The target is a type II toxin-antitoxin system PemK/MazF family toxin from Bacillaceae.

Target sequence: MKNKRGEIWYLEINGKRRPVVIISNDNMVVELDRLVATVTSQKARNEFDVVLEDWEKAGLTKPSVVRCSKINTVHYKELLYKIGKLQEQDLERVIKTIRSYF

Starting nanobody, numbered sequentially along the chain: QVQLQESGGGLVQAGGSLRLSCTTSGFTSNGGYISWFRQAPGEEREFVGAIDMNGDDTDYADSVKGRFTISRDNAKNTFYLQMNSLKTEDTAVYYCARVIMGDSGDFKEVWGQGTQVTVSS

This is the structural model for those sequences.
């Protein structure tokens, strides 16, 4: 099972489960780790939070935000199961925002 | 109120087939995934596969690829797990599940009660 960019997965870290979106490039040859950004239904706090336009089509049940400044590296086994996938327009906005954060 | 109910489990001979159903209620979303898991006695729950709510995308654990197929009945809010070429290792309680977002930005897993599948040699 491969965890592809734009997919939204349910993740467990330190006994807490929360959704994340995979932002790492799919073109890695062999990669056990994924770079992820936090997904939340809380309001955007700053310019590095992306308010999703197509959150319902992405598989989320409420208007949602990707916090592009809350980036983590996770082992693929920590990704429990897929819960959704960002639509292309929203993914493009997320990647652009991540690039601008650095 | 989001609810999930599994049905269709039973006793089947190795090499046989069985179809499980997951009936959903309280869902209004056009996107996202319904997932199947299984748990054998003394084991942790194991991912089996998933389908998006529109039926366009599926994903399977390596242990079941080519043997199990997940599908959707658009008219009935029902998702199916077709299990073919069953092995004794497939014996488990099977669950369907979804994640929903809570009011405070938290997330809740919604699980069915499970249906037992027993594969005899």
């Amino acid at each position: 099972m491969k965890n592809k960019r734009g997919e939204i997965w349910y993740l467990e870290i330190n006994g807490k489960r929360r959704p994340v979106v995979i932002i790492s490039n799919d073109n890695m040859v062999v990669e056990l780790d994924r770079l992820v950004a936090t997904v939340t239904s809380q309001k955007a706090r700053n310019e590095f939070d992306v308010v999703l336009e197509d959150w319902e089509k992405a598989g989320l049940t409420k208007p949602s935000v990707v916090r592009c400044s809350k980036i983590n590296t996770v082992h693929y086994k920590e990704l429990l199961y897929k819960i959704g996938k960002l639509q292309e327009q929203d993914l493009e906005r997320v990647i652009k925002t991540i690039r601008s954060y650095f | 109120q989001v609810q999930l109910q599994e049905s269709g489990g039973g006793l089947v001979q190795a090499g046989g087939s069985l179809r499980l159903s997951c009936t959903t209620s309280g869902f209004t979303s056009n996107g996202g995934y319904i997932s199947w898991f299984r748990q054998a006695p003394g084991e942790e729950r194991e991912f089996v596969g998933a389908i998006d709510m529109n039926g366009d995308d599926t994903d399977y654990a390596d242990s079941v690829k080519g043997r199990f197929t997940i599908s959707r009945d658009n008219a009935k809010n029902t998702f199916y797990l077709q299990m073919n070429s069953l092995k004794t290792e497939d014996t488990a309680v099977y669950y369907c599940a979804r994640v929903i977002m809570g009011d405070s930005g938290d997330f809740k897993e919604v699980w069915g009660q499970g249906t037992q599948v027993t594969v005899s040699s």

All structures and all effects of mutations described here are computed predictions, not measurements.

The first step is G31→I, in the binder's CDR1. According to the structural model, this mutation decreases binding to the target. The original glycine makes a backbone-to-backbone hydrogen bond with target E56, whereas the isoleucine variant cannot be placed reliably on the target. A side chain that branches so near the backbone may strain the loop, though no contacts are available to confirm this. The starting sequence remains the working design.

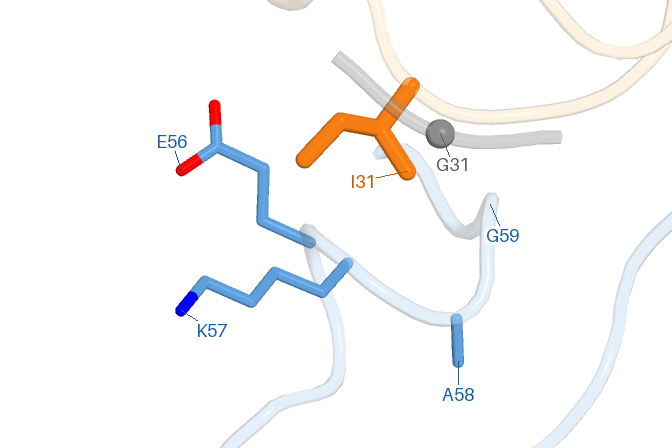
G31→I beside target E56, K57, A58 and G59, with the old side chain in gray, the new one in orange and target residues in blue. In every panel, a dashed line is a polar contact in that particular model; the text goes by what most predictions agree on, which may be fewer bonds.

The G32→S/G102→N variant is expected to bind less tightly than the working design. The binder's G32, in CDR1, lies at the edge of contact near target G59 and I83, while its G102, in CDR3, grazes target S41 and K62. The variant has no dependable predicted arrangement, so the loss cannot be traced to either mutation. Both are dropped.

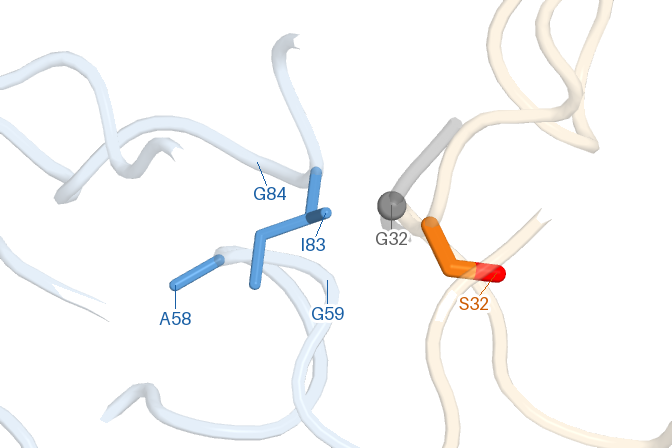
G32→S with target A58, G59, I83 and G84.

Carrying V99→Y in CDR3, the binder is predicted to attach less firmly. The valine rests against a hydrophobic patch formed by target Y10, Y81 and I83. With tyrosine, no convincing complex emerges, which suggests that a large, rigid ring does not fit the available space. The valine stays.

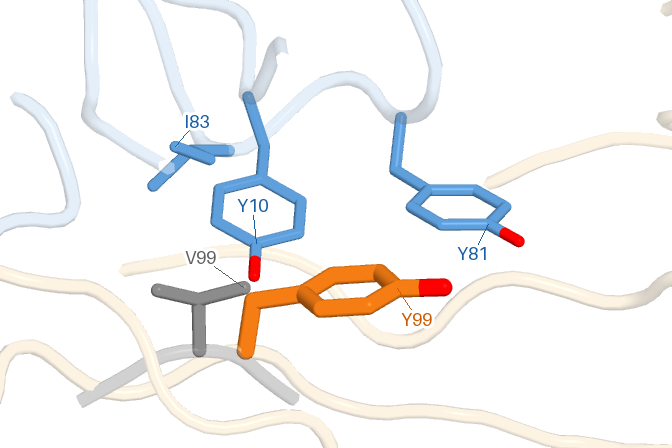
V99→Y with target Y10, Y81 and I83.

Back in CDR1, G31→Y probably leaves the binder holding the target more tightly, by the model's prediction. The glycine's backbone hydrogen bond gives way to tyrosine packing against target E56 and K57, and binder Y33 loses its backbone bond to target I83. Glutamate and lysine have nonpolar stems beneath their charged tips, and a flat ring may lie along these in a way that isoleucine cannot. G31→Y enters the working design.

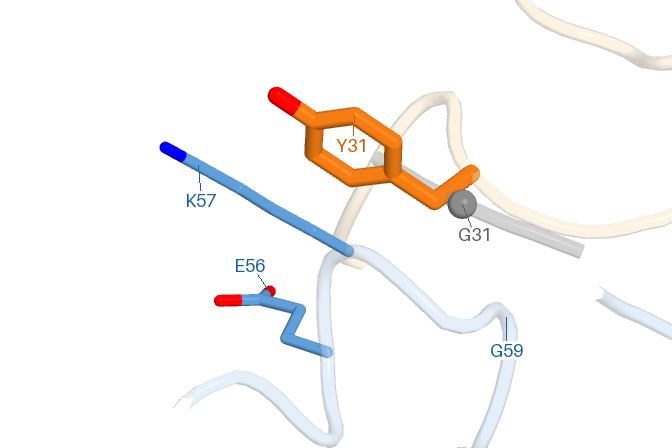
G31→Y with target E56, K57 and G59.

According to the structural model, F107→L/E109→F in CDR3 increases binding. Binder F107 touches target Y10, P19 and T40; the leucine gives up T40, adds R17, R18 and I83, and pairs its backbone with that of R17. At binder position 109, phenylalanine keeps the packing on target Y10 and Y81 but forfeits a salt bridge to R17 and a hydrogen bond to Y81. Binder R98 also loses a hydrogen bond to target G59, and binder V99 slips off target Y10 and Y81. Better fit apparently outweighs these losses, though neither mutation can be credited alone. Both are kept.

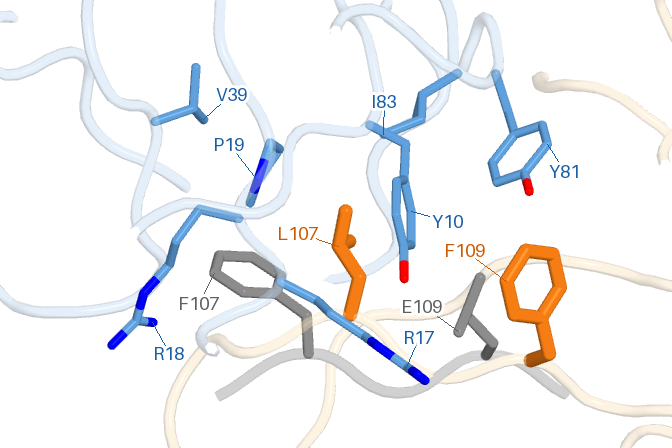
F107→L/E109→F with target Y10, R17, R18, P19, V39, Y81 and I83.

The G102→L/S104→D variant should, as modelled, bind more tightly than the working design. Binder L102 makes a backbone hydrogen bond to target S41, which the glycine only brushes. Position 104 stays on the fringe of target R18, S41 and Q42, while nearby binder D106 gains packing and a hydrogen bond with target R17, and binder V99 regains target Y10. The pair may settle CDR3 into a better shape, with the added negative charge suiting the arginines. Both are carried forward.

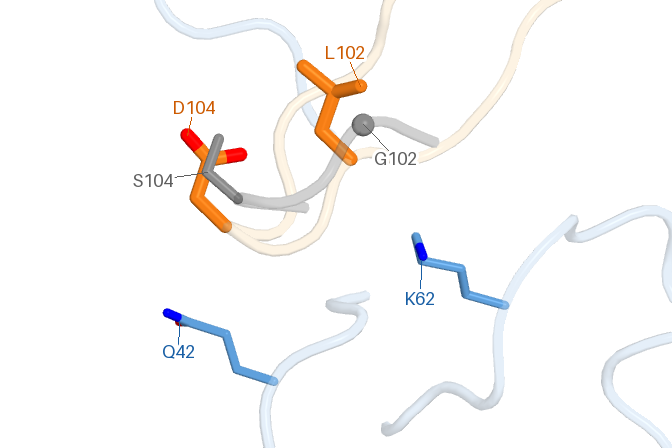
G102→L/S104→D with target Q42 and K62.

With Y33→A in CDR1, the binder is predicted to attach far less firmly. The tyrosine covers target K82, I83 and G84 and hydrogen-bonds to K82. Alanine reaches only I83, through packing and a backbone bond. New contacts elsewhere, including a salt bridge from binder D52 to target K82, do not compensate, so the ring's broad coverage seems important. Y33 is retained.

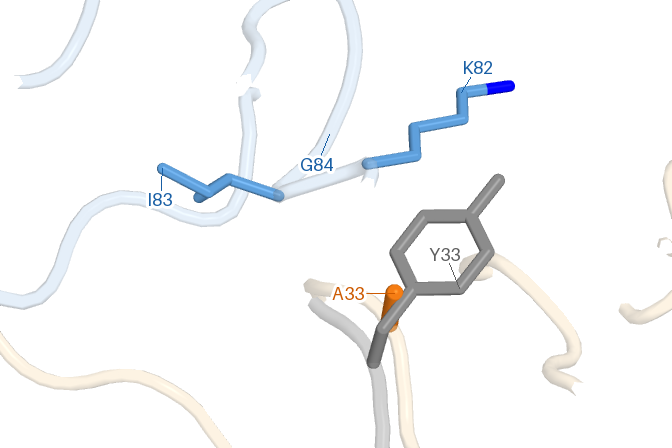
Y33→A with target K82, I83 and G84.

The next step, K108→A in CDR3, probably leaves predicted binding about as tight as before. Neither lysine nor alanine holds a lasting contact with the target, which fits the neutral result. Elsewhere, binder V99 gains packing on target I83 as binder D106 loses packing on target R17. With no advantage, the mutation is not adopted.

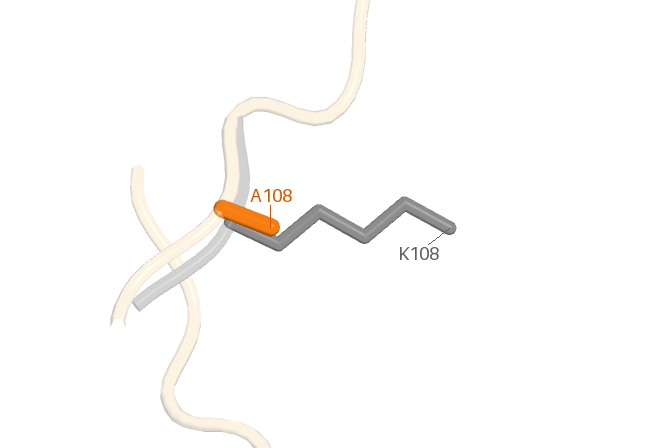
K108→A, with no target residue close enough to be drawn.

In the structural model, G32→Y/D106→Y greatly decreases binding. Binder position 32 remains marginal, skimming target G59. Binder D106 forms salt bridges with target R17 and R18 and a hydrogen bond to the R17 backbone; tyrosine exchanges these for packing on target K16 and R18 and a hydrogen bond to R18. Removing a negative charge from this basic stretch is a plausible cost, though Y32 may contribute too. Neither is kept.

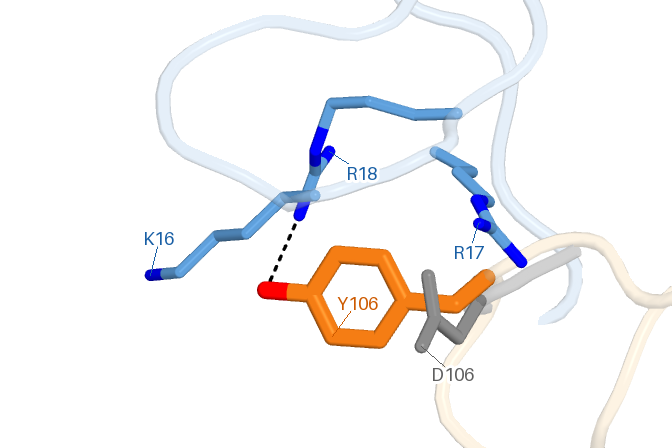
D106→Y with target K16, R17 and R18.

The S29→N/L107→E variant is expected to bind much less tightly than the working design. Binder N29 keeps the serine's packing on target E56 and adds a hydrogen bond. Binder E107 gains a salt bridge to target R17 and a hydrogen bond to Y81, but loses the leucine's backbone bonds to R17 and its packing on R18, P19 and I83. New polar contacts seem a poor trade for a well-seated hydrophobic side chain, although the mutations are not separated. The pair is discarded.

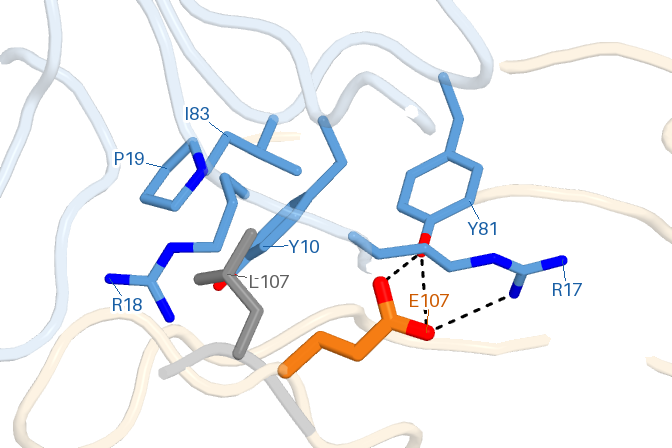
L107→E with target Y10, R17, R18, P19, Y81 and I83.

Carrying G32→Y/D106→E, the binder is computed to attach far less firmly. Glutamate preserves the charge and the salt bridge to target R17, yet loses the bridge to R18 and the bond to the R17 backbone. Binder M101 also comes away from target T40, L60 and K62. Aspartate's shorter reach may matter, but both replacements of D106 come with binder Y32, which again hardly meets the target and could itself be responsible. The working design is unchanged.

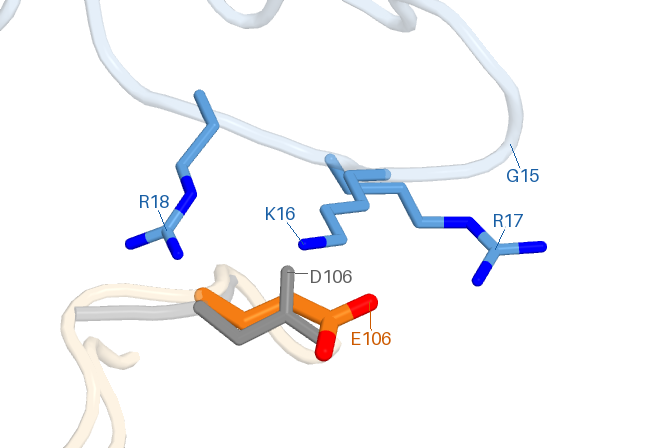
D106→E with target G15, K16, R17 and R18.

Probably, L102→F leaves the binder with a much weaker grip, as the model has it. The leucine's backbone hydrogen bond to target S41 disappears, and phenylalanine makes only glancing contact with S41 and K62. Next door, binder M101 loses its packing on target T40 and K62. The ring appears to disturb the loop while offering little in return, so leucine stays.

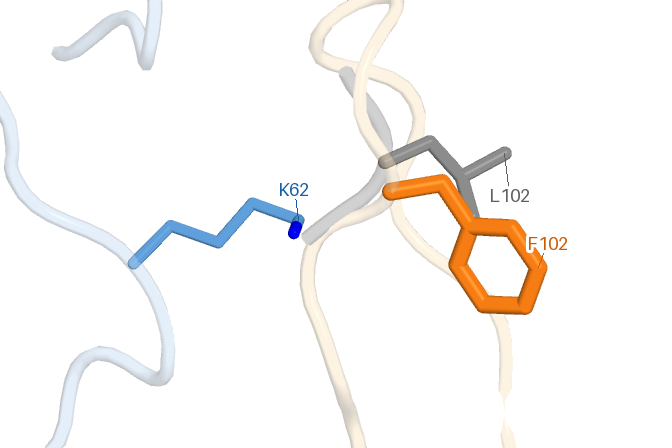
L102→F with target K62.

According to the structural model, Y31→W/G32→S sharply decreases binding. Tryptophan lies against target E56 and K57 just as tyrosine does, and serine, like glycine, scarcely reaches the target, so local contacts do not explain the drop. Farther away, binder M101 loses target T40 and L60, and binder D57 approaches the like-charged target E7. Either mutation might shift how the binder sits, and both are set aside.

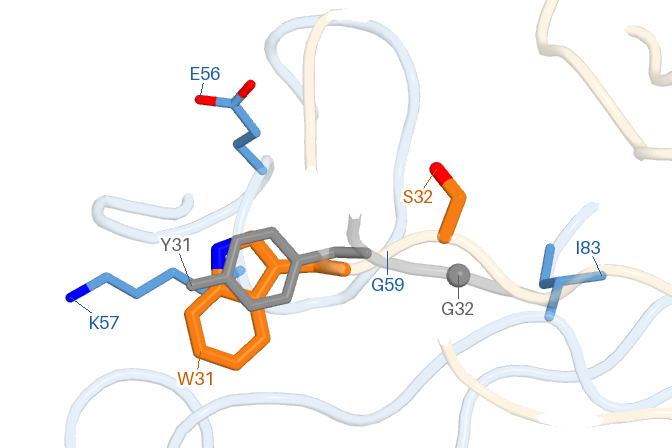
Y31→W/G32→S with target E56, K57, G59 and I83.

The Y33→H/R98→L variant should, by prediction, bind far less tightly than the working design. Binder H33 still touches target K82 and makes hydrogen bonds with Y81 and I83, but lacks the tyrosine's packing on I83 and G84. Binder position 98, in CDR3, is peripheral with either residue. Given the alanine result, the smaller ring at 33 is the likelier cause, though this step does not isolate it. Neither mutation is adopted.

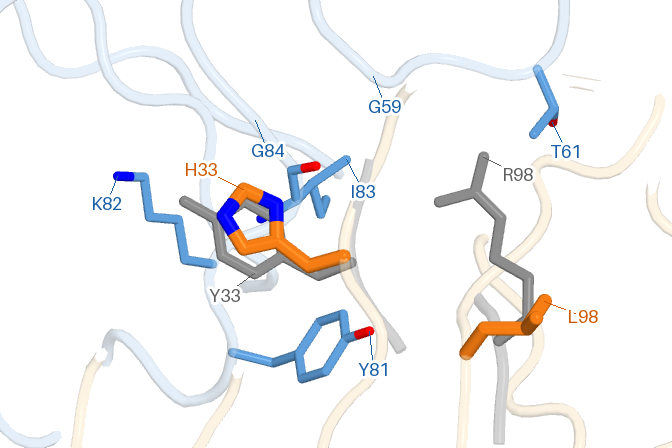
Y33→H/R98→L with target G59, T61, Y81, K82, I83 and G84.

With G32→H/D103→P, the binder is expected to attach much less firmly. Binder H32 finds no stable partner. Proline removes the salt bridge from binder D103 to target K62, and although its backbone bonds to target S41, binder L102 and G105 lose their own bonds to that residue. Lost charge, a stiffened CDR3 or the missing CDR1 glycine could each contribute. The working design stands.

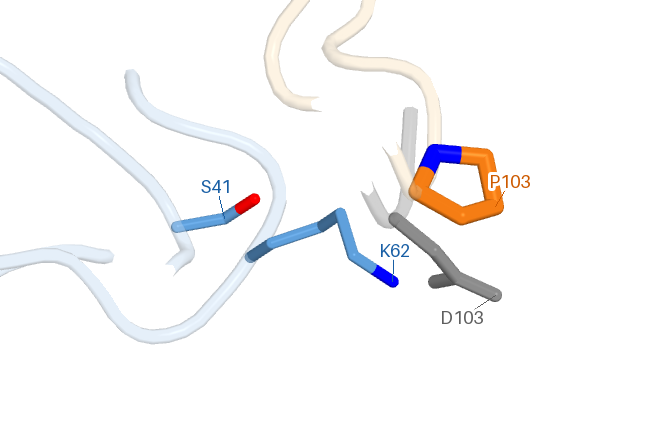
D103→P with target S41 and K62.

G32→Q/L107→H probably leaves the binder far more loosely bound, according to the prediction. Binder Q32 now packs against target G59, but H107 keeps only target Y10 from the leucine's broad set of contacts. Neighboring binder D106 also loses its packing and hydrogen bond with target R17. A polar residue at 107 again seems ill-suited, although the change at 32 clouds that reading. Both are dropped.

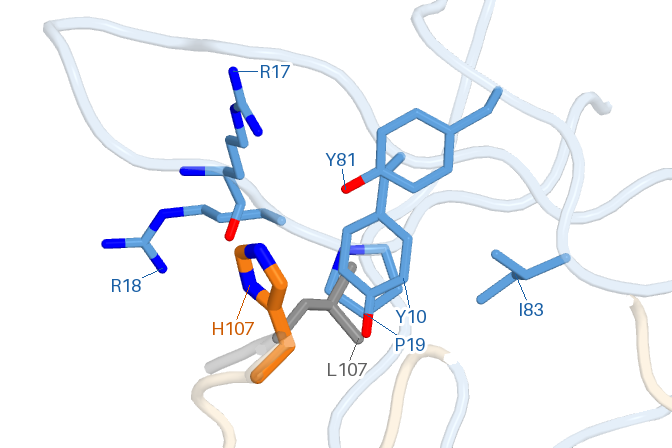
L107→H with target Y10, R17, R18, P19, Y81 and I83.

According to the structural model, V99→L increases binding. In the working design, the valine packs only against target Y10, while leucine reaches both Y10 and I83. Binder F109 loses its own contact with Y10, apparently a tolerable cost. A modestly longer, flexible side chain seems to fill this hydrophobic patch, where the tyrosine tried in the starting sequence may be too bulky. V99→L joins the working design.

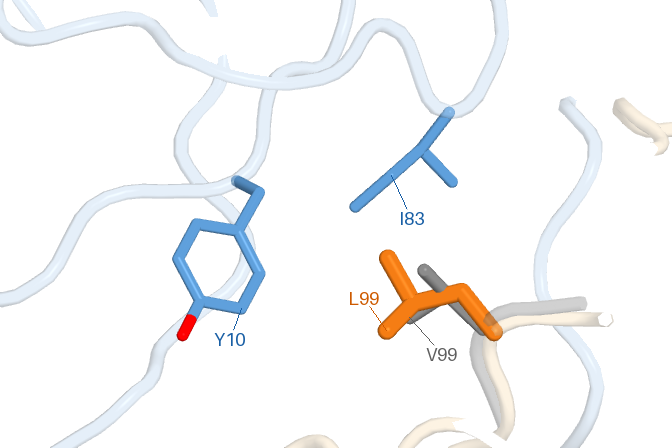
V99→L with target Y10 and I83.

The T28→K/G105→E variant is predicted to bind less tightly than the working design. Binder position 28 only grazes target E56 either way. Binder G105 bonds through its backbone to target R18 and S41; glutamate instead packs against R18, T38 and T40 and forms salt bridges with R18 and K70. However, binder D106 loses its bridge to target R18 and its packing and hydrogen bond with R17. The adjacent acids may compete for the same basic site. The pair is not kept.

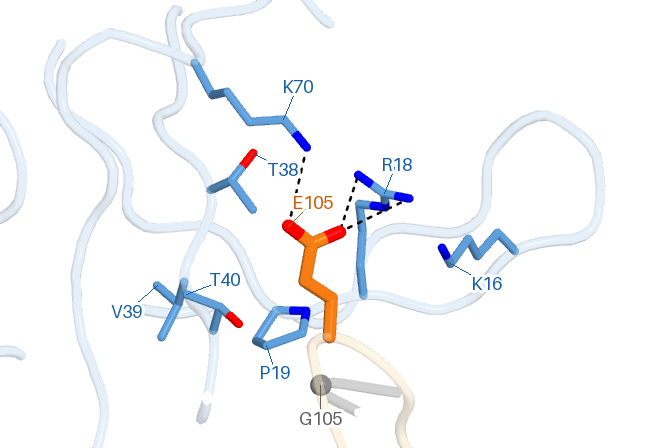
G105→E with target K16, R18, P19, T38, V39, T40 and K70.

Carrying R98→L alone, the binder is expected to attach about as firmly as before. The arginine only skirts target G59 and T61, and leucine makes no persistent contact, while binder F27 gains packing on target T61. This supports Y33→H as the main source of the earlier paired loss, although the working design now includes L99. The arginine stays.

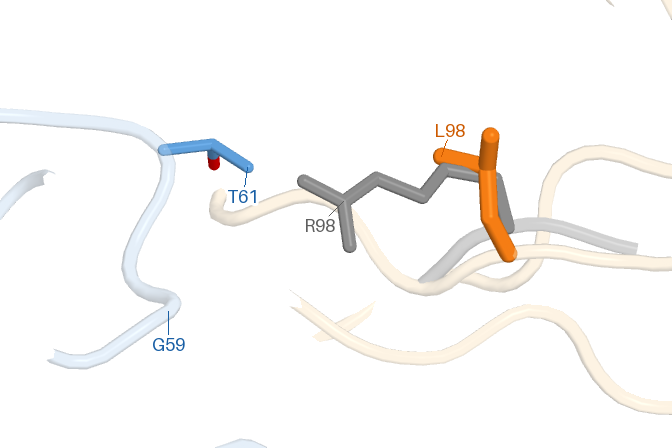
R98→L with target G59 and T61.

The best design overall carries G31→Y/V99→L/G102→L/S104→D/F107→L/E109→F. It is predicted to bind far more tightly than the starting nanobody, and its interface is modelled with confidence.

Final sequence: QVQLQESGGGLVQAGGSLRLSCTTSGFTSNYGYISWFRQAPGEEREFVGAIDMNGDDTDYADSVKGRFTISRDNAKNTFYLQMNSLKTEDTAVYYCARLIMLDDGDLKFVWGQGTQVTVSS

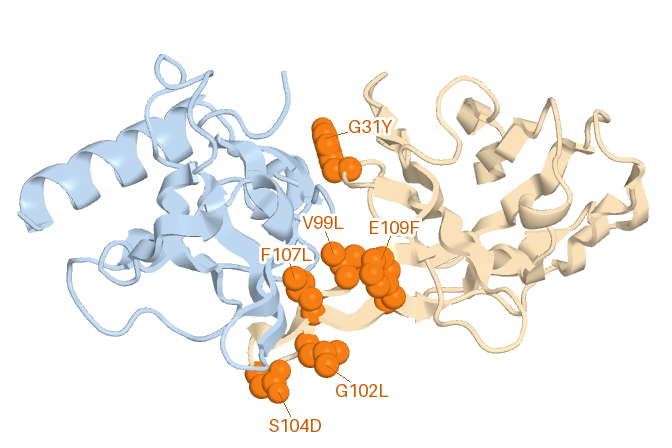
The whole final complex, with the target in pale blue, the binder in pale orange and side chains that differ from the start as orange spheres.

For this target, the predictions favor well-sized hydrophobic side chains on the surface around its Y10, P19, Y81 and I83. In the binder, that means leucines at 99 and 107, with F109 and the framework residues F37 and F47 against target Y81. In CDR1 they favor tyrosines: at 31 along the target's helical E56 and K57, and at 33 across its K82 and I83.

They also favor a CDR3 shape that lets the binder's backbone at 102, 103, 105 and 107 hydrogen-bond to the target's S41, R17 and R18, and that seats binder M101 among target T40, S41, L60 and K62. The binder's L102 and D104, introduced together, suit that shape. Aspartates meet the target's positive charges, with binder D106 facing target R17 and R18, D103 facing K62, and the CDR2 residues D57 and D59 facing K82 and K2 respectively. Binder positions 98 and 108 tolerate the replacements tried but gain nothing from them.

The predictions argue against giving the binder isoleucine at 31, a smaller residue at 33, or the aromatic rings tried at 99 and 102. On the less certain evidence of paired mutations, they also disfavor polar residues at 107 and replacing D103, G105 or D106. Binder G32 is best left as glycine, since every variant that changes it fares worse, though it is never changed alone. A new salt bridge or hydrogen bond appears to be worth little here if it displaces the packing and backbone bonds around it.